Engineer: The target is single-stranded DNA-binding protein from Betaproteobacteria: MIVIEVEDKPVTEKPWQRDGRSGISRSQTAYAATYDTETGKLKRYPVETRIRLGQDQAPYAPGVYILSPTSIYVGEFDALAVSPKLIGFEDFMAMVAPVIQQQKKAG

The starting design is a 93-residue minibinder: HSPETRRILRTMAEHFRALEEGVAAGSPEAARMFREIAEAAERQDIAEALRLLQRFLDADQRQGGFPGVTREQVDILRVYEQQLVFLLARAQQ

Structure prediction before any mutation:
């Protein structure tokens, strides 16, 4: 799972038209943690990315998040693909607390 | 540090204290390392917490694990490493 930081920047809105329909694409600027593919180590500098918002989805507040597992799906040509869905990092820590606090799995 | 940062570090410290307690009987070495990370996080010393966590993760990988520390827990700690990198970068601005 990957940590994402959402920046304190305005939502980007871009009009679109396709096949007689139109709408507004909404997205937010964010930064993602990445790993060096050769060493497997966490890179020092996060990389800019965009977080697409659903039509009626409220923007994420600026802050730190984690990429939810529901962000990953099977796309065209049976390829794994990503549609980022973010969980607040404090919510993530609450979700994993039982795993952290488990005391004696050897029993 | 921001209120968000302070809350995150406090919760991490609590989690590292819980890890320390959970492995104390099986791996005194891992318990000591978790205690040191918890203490750094309690002091809000992001850089030291990150350095100590990375030292633990490197040791875990090199020796194939510590008694009483599960792979699932290590996976979570890798996510905590990522978060500390972001918090450190924010603090240095």
């Amino acid at each position: 799972m990957i940590v994402i930081e959402v920046e304190d920047k305005p939502v980007t809105e871009k009009p679109w038209q396709r096949d007689g329909r139109s709408g507004i694409s909404r997205s937010q600027t964010a930064y993602a943690a990445t790993y060096d593919t050769e060493t497997g180590k966490l890179k020092r500098y996060p990389v800019e990315t965009r977080i697409r918002l659903g039509q009626d989805q409220a923007p994420y507040a600026p802050g730190v998040y984690i990429l939810s597992p529901t962000s990953i799906y099977v796309g065209e040509f049976d390829a794994l693909a990503v549609s980022p869905k973010l969980i607040g990092f404090e919510d993530f820590m609450a979700m994993v607390a039982p795993v952290i606090q488990q005391q004696k799995k050897a029993g | 540090h921001s209120p968000e940062t302070r809350r995150i570090l406090r919760t991490m410290a609590e989690h590292f204290r819980a890890l320390e307690e959970g492995v104390a009987a099986g791996s005194p070495e891992a318990a000591r390392m978790f205690r040191e990370i918890a203490e750094a996080a309690e002091r809000q010393d992001i850089a030291e917490a990150l350095r100590l966590l990375q030292r633990f993760l490197d040791a875990d990988q090199r020796q194939g694990g510590f008694p009483g520390v599960t792979r699932e827990q290590v996976d979570i700690l890798r996510v905590y490493e990522q978060q500390l990198v972001f918090l450190l970068a924010r603090a240095q601005q």

Analyst: All the structures and binding effects here come from computation, with no measurement behind them.

Engineer: The first round gives the binder E21Q+R90F. Is that harmful or helpful?

Analyst: Neither, apparently. Predicted binding is about the same, so the starting design remains the baseline. In the binder's helix 4, R90 forms a salt bridge with target E5, while F90 rests against target E5 and Y31, perhaps an even trade. In helix 1, position 21 gives up only a faint contact with target Q103.

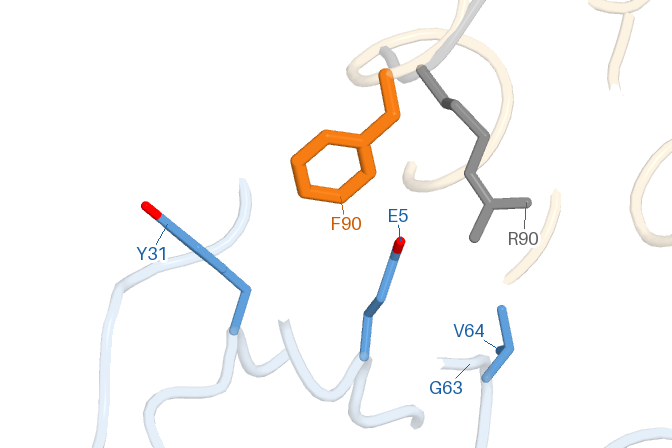
R90F is shown with the old side chain in gray, the new one in orange, and target E5, Y31, G63 and V64 in blue. The close-ups each come from a single predicted structure, whose polar contacts are dashed; a bond that most other predictions lack is treated as absent in the text.

Engineer: Would the V79A variant bind less well than the baseline?

Analyst: No, it is predicted to bind about as well, and the baseline stays. V79, in helix 4, sits against the target's hydrophobic I66, F89 and F92. Alanine touches target M1 and F92, and binder Y80 loses its contact with F92. The full bulk of valine seems dispensable here.

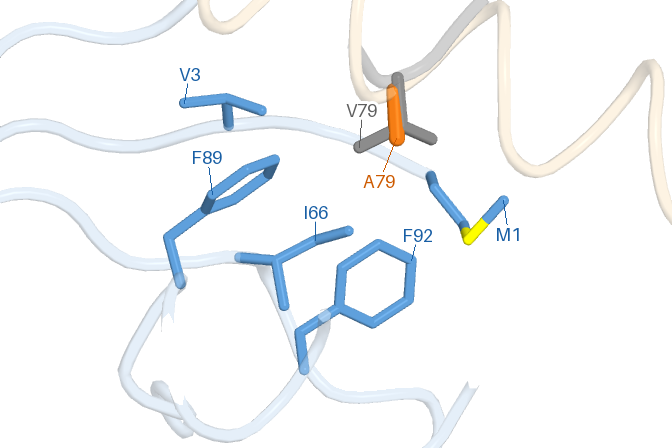
V79A is shown with target M1, I66, F89 and F92.

Engineer: Does R78Y+A89N weaken or strengthen the association with the target?

Analyst: It strengthens the modelled association, and the pair joins the baseline. Both substitutions are in helix 4. Binder A89 has no stable partner, whereas asparagine hydrogen-bonds to target R44, as binder Q92 now does too. Position 78 only grazes target Y35 before and after. Elsewhere, binder Q73 gains a hydrogen bond to the backbone of target I100, and binder A18 leaves target Q101. The added bonds may help, but neither substitution can be credited alone.

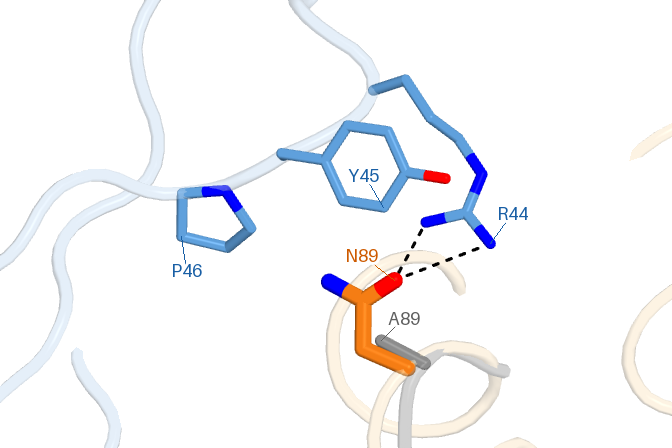
A89N is shown with target R44, Y45 and P46.

Engineer: Is F86I expected to increase affinity?

Analyst: Yes, an increase is expected, and it is carried forward. F86, in helix 4, lies across target V3, E5, Y31, A32, A33 and P46, mostly strand residues. Isoleucine keeps V3, E5 and P46 and adds target V64, so a compact, branched side chain may fit this surface better than a ring. Binder N89 meanwhile trades its bond to target R44 for contact with P46.

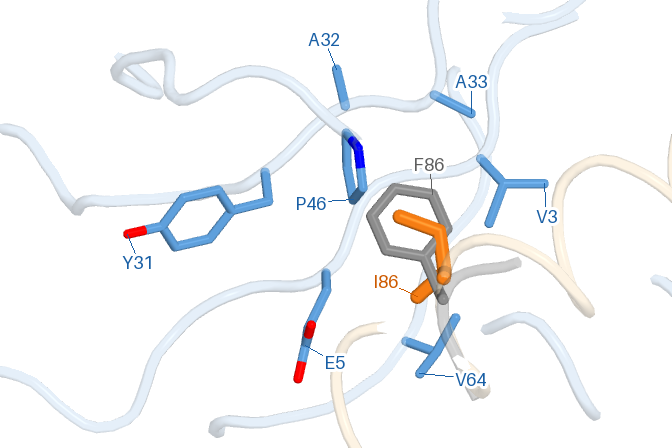
F86I is shown with target V3, E5, Y31, P46 and V64.

Engineer: How would you categorise H15V: affinity-enhancing, affinity-reducing or affinity-neutral?

Analyst: Affinity-reducing, by a large predicted margin, so histidine stays. From helix 1, H15 spans M93, A97 and I100 on the target's helix, while valine reaches only I100. Binder I8 also loses M93, and binder I76 loses I100. Valine is probably too short to cover this stretch, and new hydrogen bonds elsewhere do not compensate.

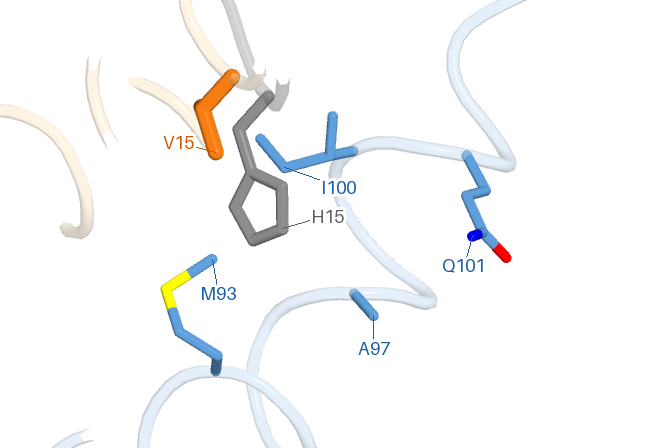
H15V is shown with target M93, A97 and I100.

Engineer: Is L19M+Q82N harmful or helpful?

Analyst: Neither, according to the prediction, and the baseline is unchanged. In helix 1, methionine meets target I100 just as leucine does. In helix 4, Q82 hydrogen-bonds to target Y35 and the backbone of target M1 and V3. The shorter asparagine keeps the bonds to Y35 and V3 and finds the backbone of target A33 in place of M1. Either amide seems able to serve this site.

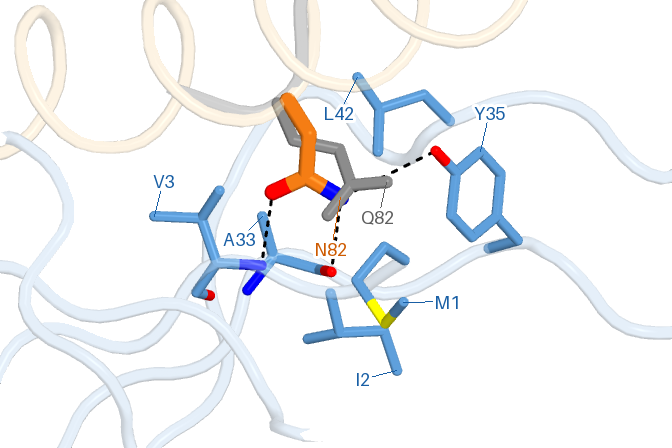
Q82N is shown with target M1, V3, A33, Y35 and L42.

Engineer: Would V79F bind less well than the baseline?

Analyst: Yes, it is predicted to bind less well, so it is dropped. In the baseline, binder V79 touches target F89 and F92. Phenylalanine keeps F92 and reaches target M1 and I66, but loses F89. Alanine also loses F89 without a penalty, so the likelier problem is fitting a large ring here.

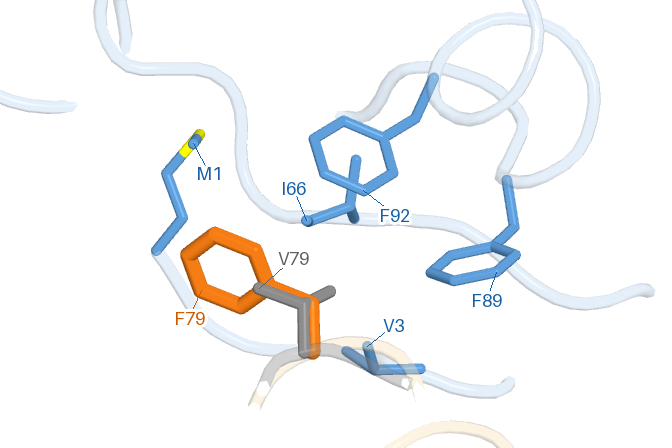
V79F is shown with target M1, I66, F89 and F92.

Engineer: Does E4L weaken or strengthen the association?

Analyst: It is predicted to do neither, and E4 stays. This helix 1 glutamate lies against target G63 and V64 and hydrogen-bonds to the V64 backbone, but sits near the like charge of target E90. Leucine touches all three with neither the bond nor the repulsion, and those changes may cancel.

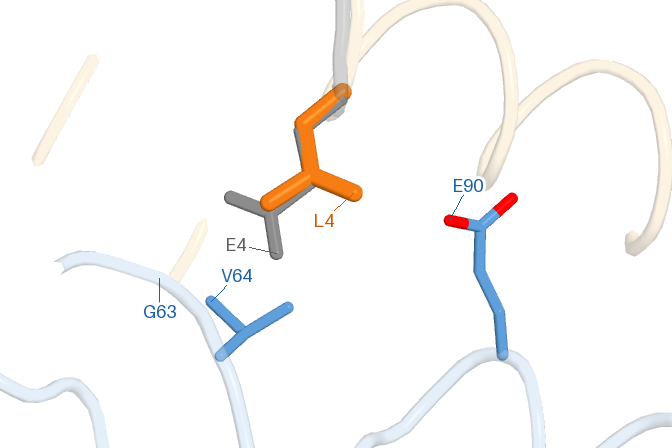
E4L is shown with target G63, V64 and E90.

Engineer: Is L19F expected to increase affinity?

Analyst: No, a decrease is expected, so leucine is kept. Both side chains meet target I100, and the differences appear elsewhere. Binder Q73 loses its packing and backbone hydrogen bond with target V99 and now touches target Q103, while binder R7 no longer rests against target E90. Since methionine is tolerated alongside Q82N, the rigid ring may be what unsettles the fit.

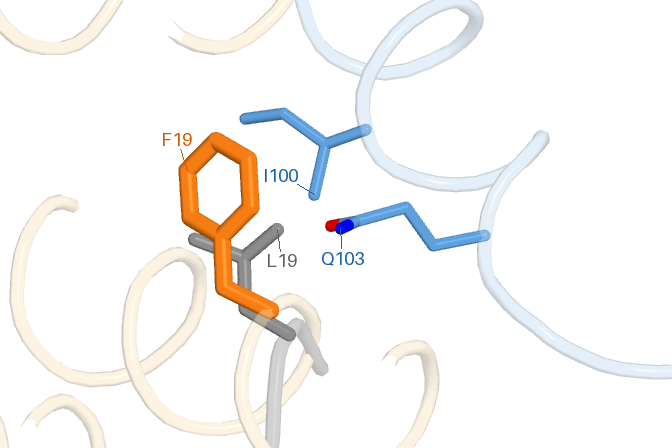
L19F is shown with target I100 and Q103.

Engineer: Is H15Y affinity-enhancing, affinity-reducing or affinity-neutral?

Analyst: Strongly affinity-reducing in the prediction, and it is discarded. Like valine, tyrosine keeps target I100 but loses M93 and A97. Further along helix 1, binder I8 loses target M93, and binder E4 stops packing against target G63 and V64. With both a smaller and a larger replacement faring badly, histidine's particular size and shape seem to matter.

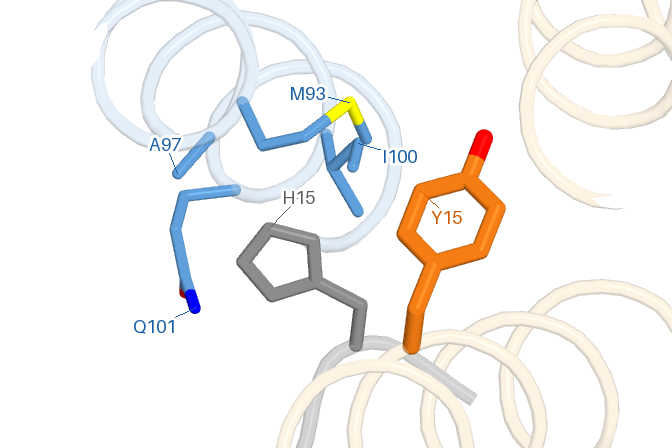
H15Y is shown with target M93, A97 and I100.

Engineer: Is I86W harmful or helpful?

Analyst: Very harmful to predicted binding, so isoleucine stays. Tryptophan touches the same target residues, V3, E5, P46 and V64, so its own partners do not explain the drop. However, binder E4 loses its hold on target G63 and V64, including the hydrogen bond. The bulky ring may push helix 1 away, and a limit on size would also fit isoleucine's advantage over phenylalanine.

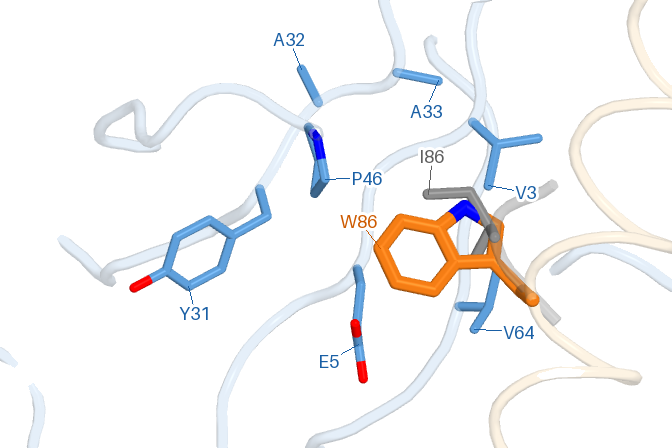
I86W is shown with target V3, E5, P46 and V64.

Engineer: Would T70V bind less well than the baseline?

Analyst: Yes, far less well as modelled, and it is not kept. T70 sits in a binder loop and only brushes target Q102. Valine lies against target Q103 and hydrogen-bonds to it through its own backbone. In helix 1, though, binder I8 and H15 lose target M93, and R7 loses its packing with target E90. The loop change may shift the binder away from more valuable contacts.

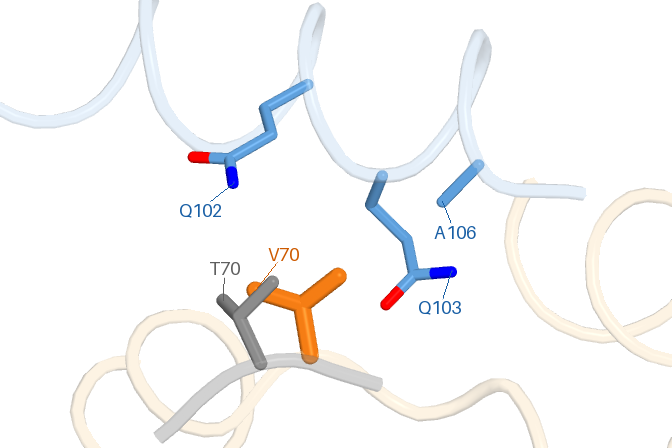
T70V is shown with target Q102, Q103 and A106.

Engineer: Does Q73I+E81V weaken or strengthen the association?

Analyst: It weakens the predicted association, so the baseline stands. Both substitutions are in helix 4. Isoleucine touches target V99, I100 and Q103, but its side chain cannot make glutamine's hydrogen bond to the V99 backbone. Position 81 meets target L42 either way. The bonds from binder Q82 to target Y35 and binder Q92 to target R44 also disappear. Lost polar contacts may be the cost, though the two substitutions cannot be separated.

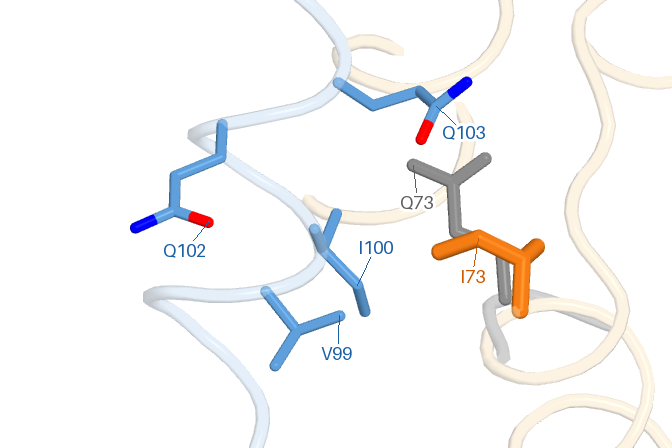
Q73I is shown with target V99, I100 and Q103.

Engineer: Is N89P expected to increase affinity?

Analyst: No, little change is expected, and asparagine stays. Binder N89 rests on target P46, while proline only skims target R44, and binder Q92 loses its bond to R44. Binder V85 picks up P46, which may compensate. Proline usually disrupts helices, but may cost less this near the end of helix 4.

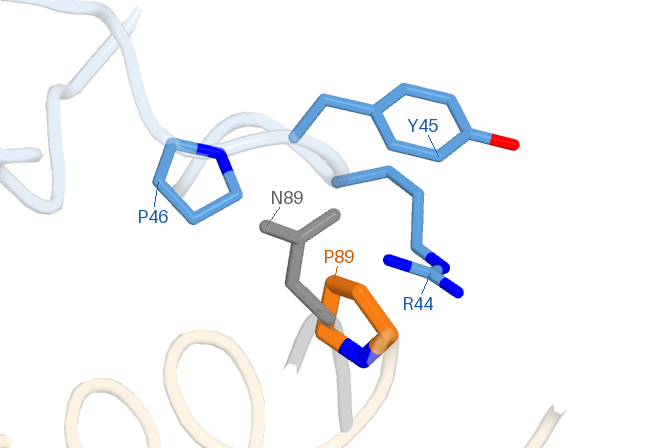
N89P is shown with target R44, Y45 and P46.

Engineer: Would you class E72R as enhancing, reducing or neutral for affinity?

Analyst: Neutral, as computed, so it is not adopted. E72, in helix 4, hardly reaches target V99, whereas the longer arginine settles against it. Neither forms a salt bridge with the target, which may be why reversing the charge matters so little.

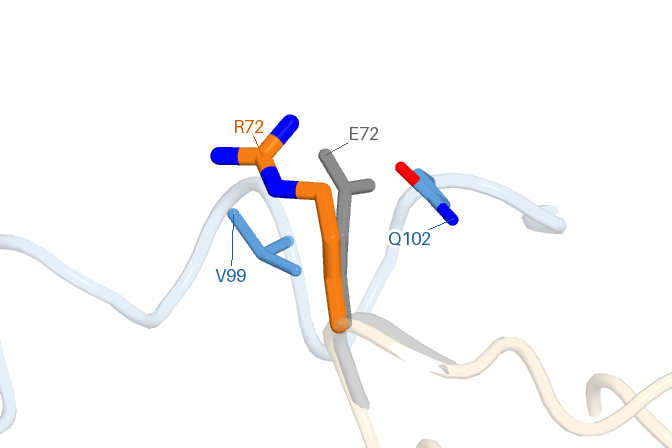
E72R is shown with target V99 and Q102.

Engineer: Is R7K harmful or helpful?

Analyst: Harmful, the prediction suggests, and arginine stays. Both side chains reach from helix 1 to lie against target E90 and form a salt bridge, so the local contacts do not explain it. Elsewhere, binder I8 loses target M93, binder Q83 loses target V64, and target Y35 hydrogen-bonds to binder Y78 and E81 in place of Q82. Even a conservative substitution may alter how the binder sits.

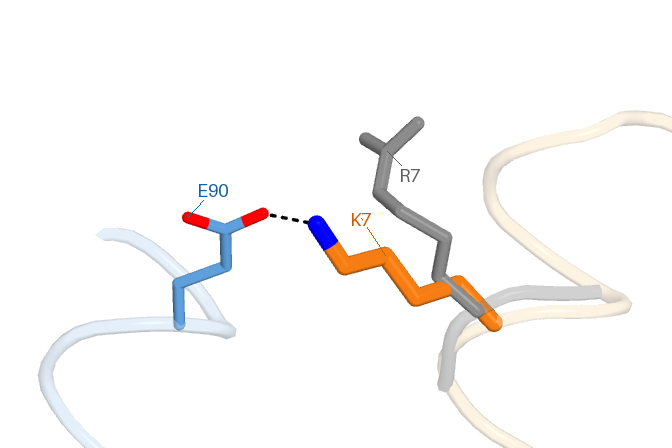
R7K is shown with target E90.

Engineer: Would Q83A bind less well than the baseline?

Analyst: No, it is predicted to bind better, and it enters the baseline. Q83, in helix 4, sits against target V64 and F89 without hydrogen-bonding to the target. Alanine touches target V3 and F89, while binder V85 gains target P46 and binder I8 gains target E90. Removing a long polar side chain from this hydrophobic patch probably lets the surfaces fit more closely.

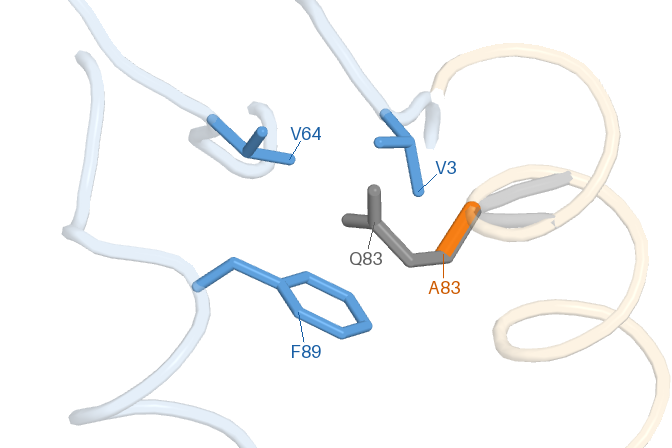
Q83A is shown with target V3, V64 and F89.

Engineer: Does E14Q+V79T weaken or strengthen the association?

Analyst: It does neither in the prediction, so the pair is left out. Position 14, in helix 1, has no lasting contact with the target in either form. Threonine at 79 is shaped much like valine and keeps target F89 and F92, consistent with a site that accepts small side chains.

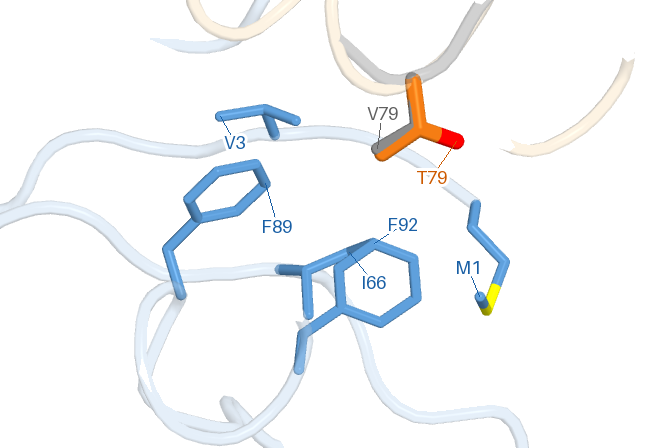
V79T is shown with target I66, F89 and F92.

Engineer: Which design is best overall?

Analyst: The one carrying R78Y+Q83A+F86I+A89N, which is predicted to bind far better than the start and has a confidently modelled interface. Its sequence is: HSPETRRILRTMAEHFRALEEGVAAGSPEAARMFREIAEAAERQDIAEALRLLQRFLDADQRQGGFPGVTREQVDILYVYEQALVILLNRAQQ

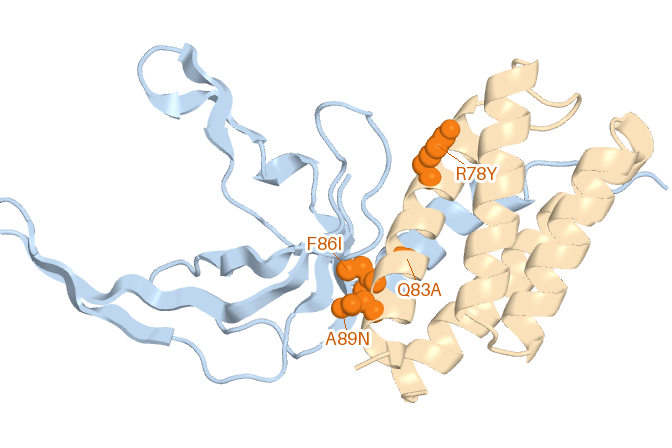
The final complex is shown with the target in pale blue, the binder in pale orange, and the side chains that differ from the start as orange spheres.

Engineer: What does this target want from a binder?

Analyst: The predictions favor two helices covering the hydrophobic face of the target's helix, from F89 to I100, and its strand surface around V3 and V64. On binder helix 1, they favor histidine at 15 to span target M93, A97 and I100, supported by I8, T11, M12 and a non-aromatic hydrophobic residue at 19. At 7, they prefer arginine to lysine opposite target E90.

On binder helix 4, I76 and Y80 supply hydrophobic packing, and the predictions favor a small residue at 79, alanine at 83 and isoleucine at 86. Amides at 73 and 82 provide hydrogen bonds to the target's backbone. Y78 and N89 are favored as a pair, although 89 also accepts proline.

The predictions argue against aromatic rings at binder positions 19, 79 and 86, valine or tyrosine at 15, valine at loop position 70, and Q73I+E81V. Several of the designs predicted to be weaker gain contacts at the edges while losing them at target M93, so preserving the packing there appears to matter more than adding contacts elsewhere.